A minibinder against the heme-degrading monooxygenase HmoB

The starting design was a 65-residue, mostly helical minibinder that lay with one long helix against the bacterial heme-degrading monooxygenase HmoB. All structures and binding effects described here were computed, and none was measured.

Target sequence: MKASQAIWPSFVGEPMVGSMHVVISQFVVANDMEEEVRQAFRDRPHLVDDAPGFVRMEVVCPVEEPAKFWLMTYWEDAESFQSWHRSHKYQDSHMGIPKGLKLVPGQNKIFQFNHICS

Starting design: SNEEMFRGLSEEDQRILTRLIGEWADLFASGRATEDDRMVYKIVMYFIREYFRQKAEERRAAQAQ

Computed backbone of the complex, before any changes:
Amino acid sequence: MKASQAIWPSFVGEPMVGSMHVVISQFVVANDMEEEVRQAFRDRPHLVDDAPGFVRMEVVCPVEEPAKFWLMTYWEDAESFQSWHRSHKYQDSHMGIPKGLKLVPGQNKIFQFNHICS
Amino acid sequence: SNEEMFRGLSEEDQRILTRLIGEWADLFASGRATEDDRMVYKIVMYFIREYFRQKAEERRAAQAQ
Repeated sequence: MKASQAIWPSFVGEPMVGSMHVVISQFVVANDMEEEVRQAFRDRPHLVDDAPGFVRMEVVCPVEEPAKFWLMTYWEDAESFQSWHRSHKYQDSHMGIPKGLKLVPGQNKIFQFNHICS
Repeated sequence: SNEEMFRGLSEEDQRILTRLIGEWADLFASGRATEDDRMVYKIVMYFIREYFRQKAEERRAAQAQ
């Protein structure tokens, strides 16, 4: 019986190759609650770190627009983001229209990107 | 549940969360909410709820000592 060759087809392959998928959620806080929103993001429990395909998250505000936020999430691929977005429960879904943070109309935007480099 | 989380918050945190929540009616009731509005709202509220859920749990744990 011939011994197997030392070269395996899969030993040089990478398990995940390709560009990350980046989603930016832009919003503007309208009711002077921007510091409370900043604190909530600073002190969040990081549960999204367990989502399959999640890579990292960053939150920024423009220097001259402290009530505007870019919530930037990085995913291995678009499907990972879509699965996470579909999977998290909204606890009042049986009661009608969700309630929550007051955002400025017309300033909520989703931007999706292929990541090129860091 | 959202109700259990809310009851577990301090009075100050209840006021903060109530103020955060209580002004959404205009956007969604207007009939002008876009798909981006819904997606951003769902994403942002995931993180806001997680933060306040953690605070309620911490308060409950502190009261059990």

Along that helix, binder residues M39, V40, I43, V44 and F47 met a largely nonpolar target surface that included F27, F41, F81, W84 and I110. A second stretch of the binder, from I16 to W24, rested against target M33, E36 and the loop at L101 to L103. Each variant was made from the best design so far, the incumbent.

The first change, W24S, replaced a binder loop tryptophan that leaned on target L103. It seemed not to matter for predicted binding, and the incumbent stayed. The binder shifted, bringing S24 against target K99 and its R19 into a salt bridge with target E36. These contacts may have offset the loss of the ring and of a hydrogen bond to target N31.

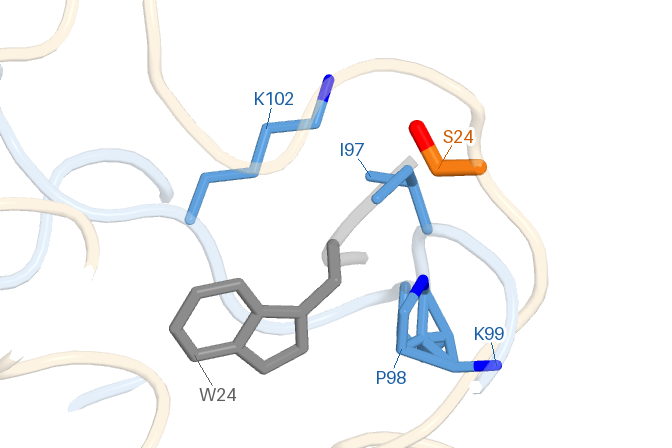
W24S near target I97, P98, K99 and K102, with the old binder laid onto the new pose, the old side chain gray, the new one orange and target residues blue. These views use one predicted model apiece and draw its polar contacts as dashes; the text counts only contacts that most of the models share.

E50Y put an aromatic ring in place of a long-helix glutamate that touched target P45 and L47. The prediction was a worse binder. No reliable pose emerged, so contacts could not explain the loss.

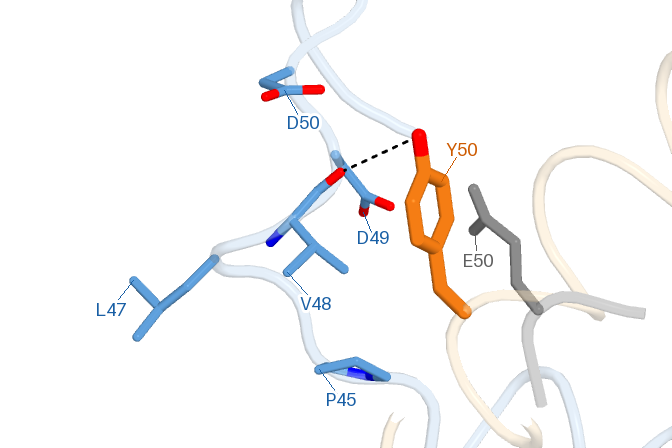
E50Y beside target P45, L47 and V48.

D37L/M39I altered an aspartate that hydrogen-bonded to target N108 and a methionine set among target F81, H85 and I110. Carrying both, the binder was expected to be far weaker than the incumbent, and it could not be placed with confidence. Leucine cannot make that hydrogen bond, and branched isoleucine is less pliable than methionine, so either change could have been responsible.

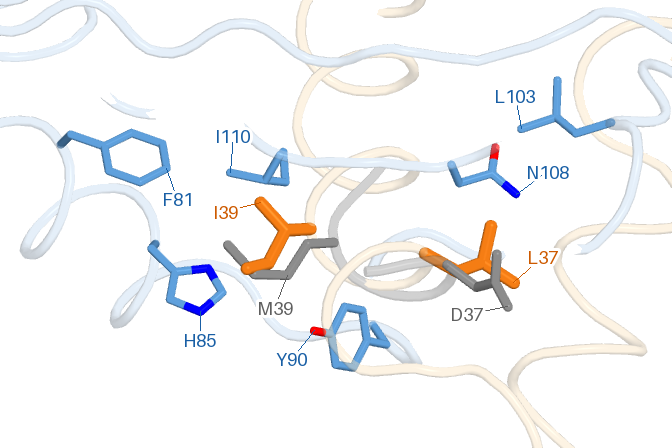
D37L/M39I with target F81, H85, N108 and I110.

The V40K variant replaced a valine lying against target F27, N108 and I110. It was predicted to be much the weaker binder. Its pose was uncertain, but burying a long, charged side chain in a mostly nonpolar site was a likely cost.

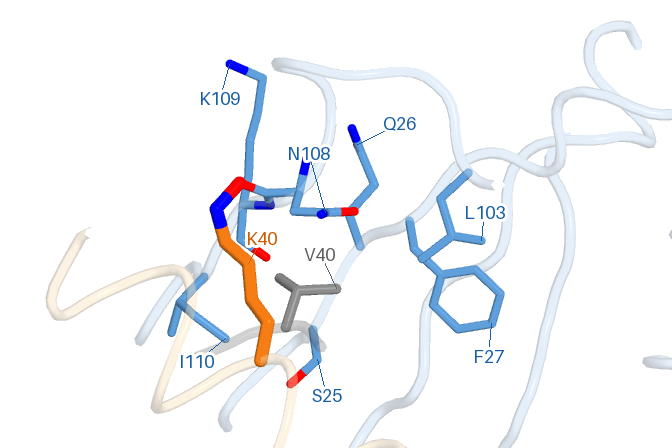
V40K among target F27, N108 and I110.

M39R changed only the methionine that contacted target F81, H85 and I110. It seemed to hurt predicted binding and left no dependable pose. Arginine matches methionine in flexibility, but its charge probably suited these neighbors poorly.

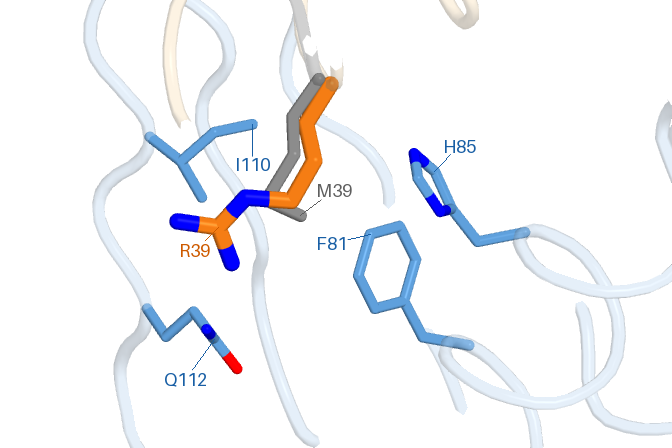
M39R near target F81, H85 and I110.

E35K/K42D reversed two charges on the long helix. Binder E35 had no steady partner, while K42 touched target H85 and H88 and hydrogen-bonded to the H85 backbone. The computed result was a better binder, which became the incumbent. K35 also found no lasting contact, but D42 hydrogen-bonded to target H85 and the Y90 backbone and nestled against K89. This pointed to D42 as the source of the gain, although neither change was tested alone.

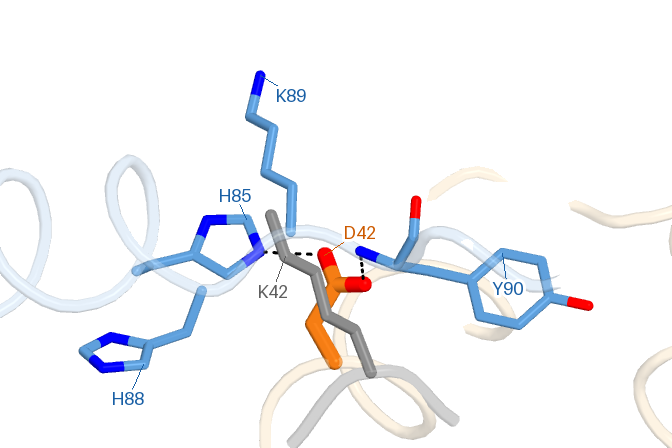
K42D with target H85, H88, K89 and Y90.

L20F enlarged a leucine in the binder's shorter interface helix, which now rested on target M33. With phenylalanine there, the binder was predicted to be weaker than the incumbent. The ring also reached target E36, V37 and L101, and the backbone hydrogen-bonded to L101. The added contacts did not explain the loss, though the ring may have been too bulky.

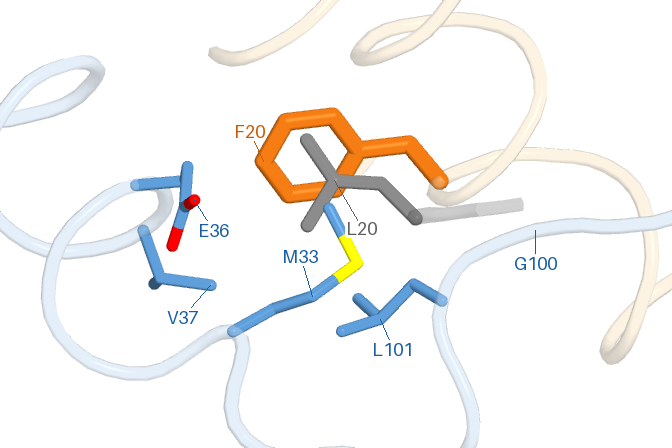
L20F against target M33, E36, V37 and L101.

The Y51W variant enlarged a tyrosine that lay on target A40 and D43. It was modelled as the weaker binder. Tryptophan kept the same partners, which left the cause unclear.

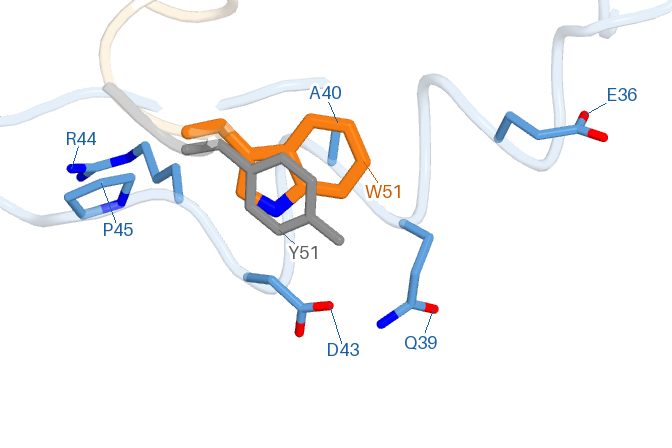
Y51W beside target A40 and D43.

R38F replaced a long-helix arginine that had no consistent contact with the target. It appeared to make little difference to predicted binding and was not kept. The new ring touched target Y90, perhaps too near the edge of the interface to contribute much.

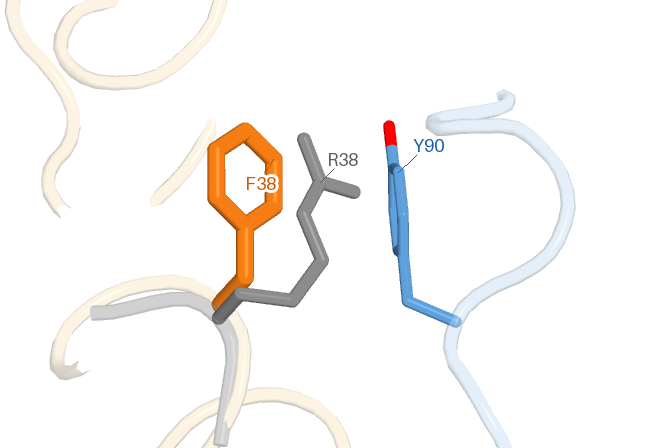
R38F next to target Y90.

V40Y/Y51M changed both the valine against target F27, N108 and I110 and the tyrosine against target A40 and D43. The prediction was a far worse binder, with no trustworthy pose. Together with V40K, this suggested little room for large residues at binder position 40, although Y51M may have shared the blame.

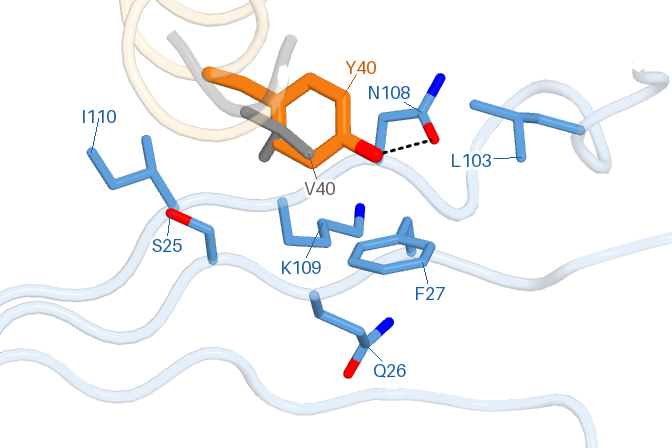
V40Y among target F27, N108 and I110.

E23M replaced a glutamate in the binder's short strand that touched target K102. Carrying it, the binder was expected to be stronger, and it became the incumbent. M23 lay against target V29, N31 and L103 and formed a backbone hydrogen bond with L103. An uncharged side chain probably let the strand settle more closely against the target loop.

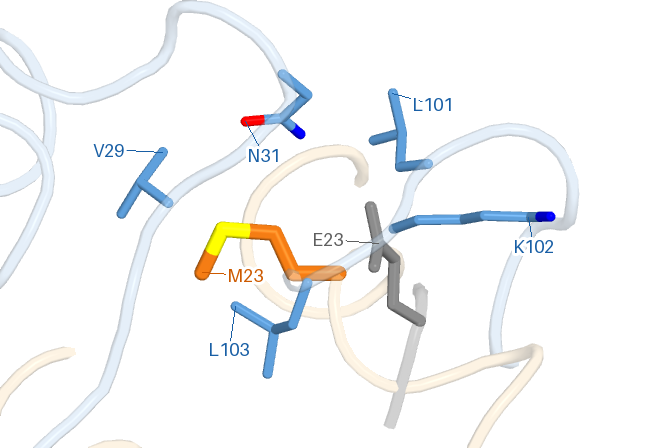
E23M with target V29, N31, K102 and L103.

The I16W/Y46N variant altered an isoleucine on target E36 and a tyrosine on target W84 and H88. It was computed to bind more weakly than the new incumbent. W16 spread onto target V37 and A40, while N46 kept the tyrosine's partners. Crowding at the first site or loss of aromatic packing at the second could have accounted for the result.

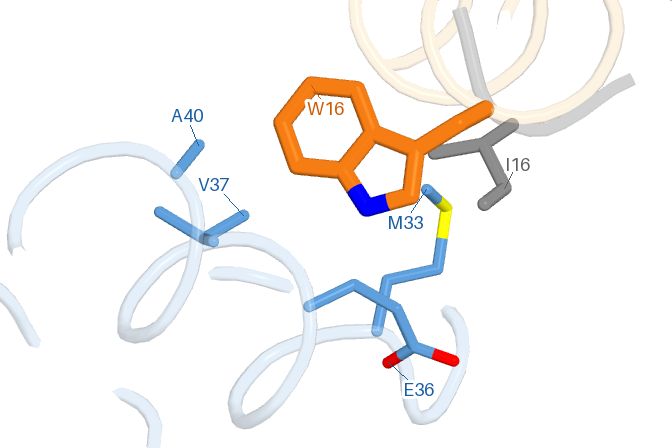
I16W near target M33, E36, V37 and A40.

D37T/Y46L replaced the same tyrosine, on target W84 and H88, along with the aspartate bonded to target N108. The pair seemed to hurt predicted binding. L46 retained both neighbors, but T37 touched N108 without a hydrogen bond, and binder D42 lost its bond to the target Y90 backbone. The missing bonds, the missing ring or both may have mattered.

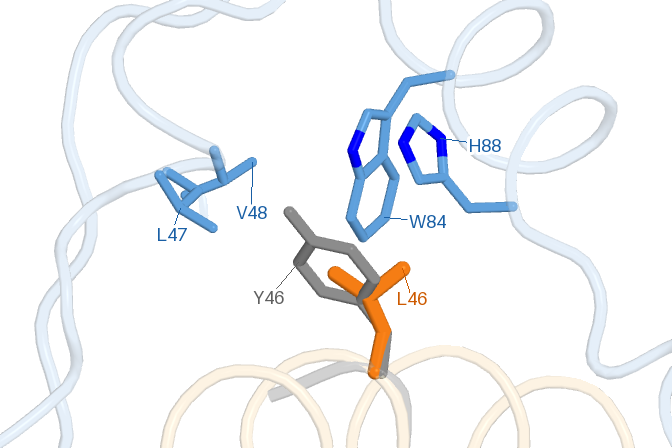
Y46L beside target W84 and H88.

T18I exchanged a threonine resting on target P98 for a larger, nonpolar residue. The prediction was essentially no change in binding, and threonine stayed. I18 reached target I97 as well, apparently to little benefit.

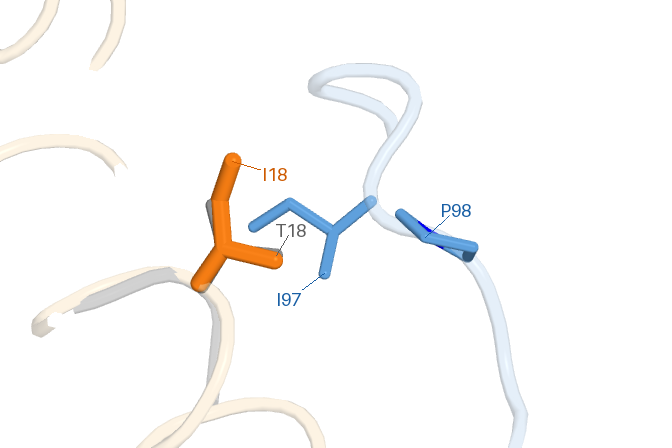
T18I with target I97 and P98.

E50W replaced the long-helix glutamate that now touched only target P45. With this change, the binder was expected to be weaker than the incumbent. W50 contacted target P45 and V48, with no evident defect. Since tyrosine had also fared worse, the position seemed to prefer glutamate to a large aromatic ring.

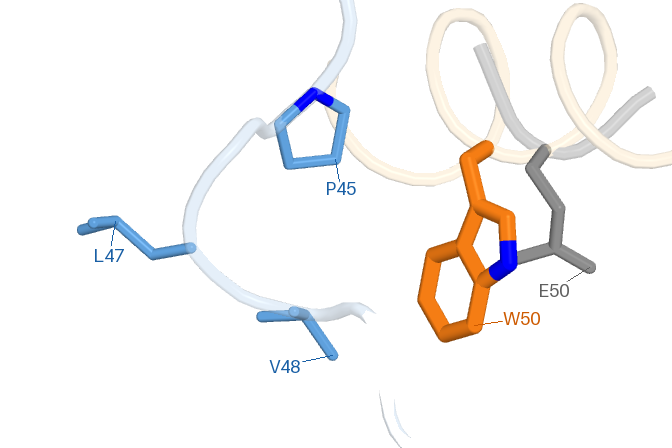
E50W near target P45, L47 and V48.

The M23P variant replaced the newly adopted methionine, which lay on target V29, N31 and L103 and shared a backbone hydrogen bond with L103. It was predicted to be by far the stronger binder and became the incumbent. P23 itself only grazed target I97, P98 and K99, but the pose shifted, and binder R19 and L20 gained backbone hydrogen bonds to target K102. Proline restricts the backbone and lacks an amide hydrogen, so it probably favored a different pairing with the target loop.

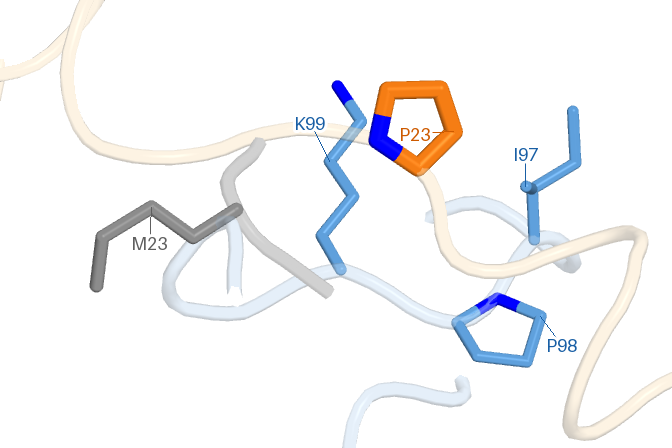
M23P near target I97, P98 and K99, with the old binder laid onto the new pose.

D42E lengthened the aspartate that touched target K89 and hydrogen-bonded to target H85 and the Y90 backbone. The change appeared to weaken predicted binding. E42 kept the H85 bond but lost Y90, and a new salt bridge from binder R49 to target D92 evidently did not compensate. Since the charge was unchanged, side-chain length was the likely cause.

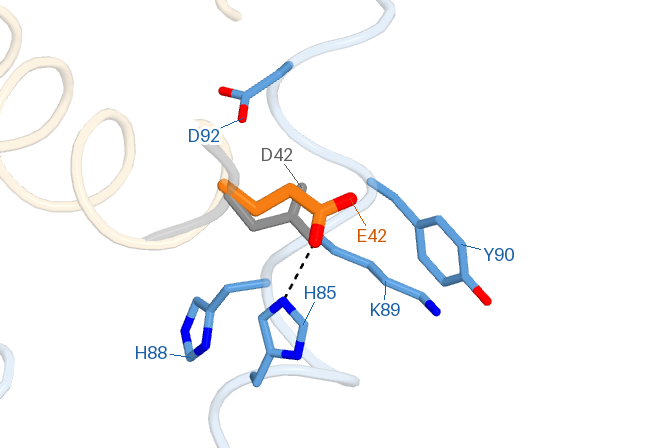
D42E with target H85, K89, Y90 and D92.

V44M lengthened a long-helix valine that sat on target F27. The computed result was about the same binding, and the incumbent stayed. M44 still met F27, but the binder shifted, giving up its backbone bonds to target K102 for a bond to N31 and contacts with M33 and I97. The exchange may have been roughly even.

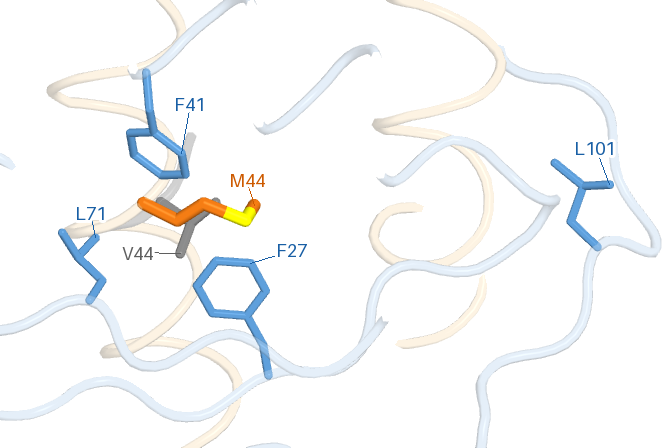
V44M among target F27, F41, L71 and L101.

The best design overall was therefore the M23P variant, which differed from the start by E23P/E35K/K42D. It was predicted to bind far better than the starting design, with a confidently modelled interface.

Final design: SNEEMFRGLSEEDQRILTRLIGPWADLFASGRATKDDRMVYDIVMYFIREYFRQKAEERRAAQAQ

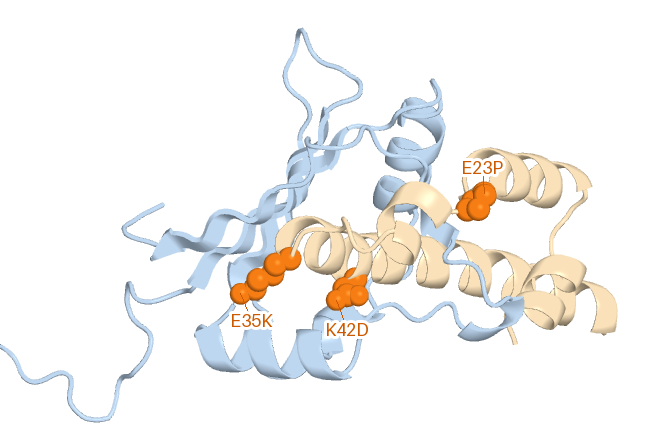
The final complex, with the target pale blue, the binder pale orange and the side chains that differ from the start as orange spheres.

Against HmoB, the predictions favored a helix with a nonpolar face, formed here by binder M39, V40, I43, V44 and F47. Position 39 suited methionine and position 40 a small hydrophobic residue, while 44 accepted valine or methionine; I43 and F47 were never varied. Beside this face, the favored design used short hydrogen-bonding side chains, D37 toward target N108 and D42 toward target H85 and Y90, and retained Y46, E50 and Y51. The largest predicted gain came from proline at binder position 23, with the surrounding backbone bonded to the target loop from P98 to K102. The predictions disfavored positive charge at binder positions 39 and 40, a longer acid at 42, and bulkier aromatic side chains at 20, 50 and 51, even where these touched more of the target.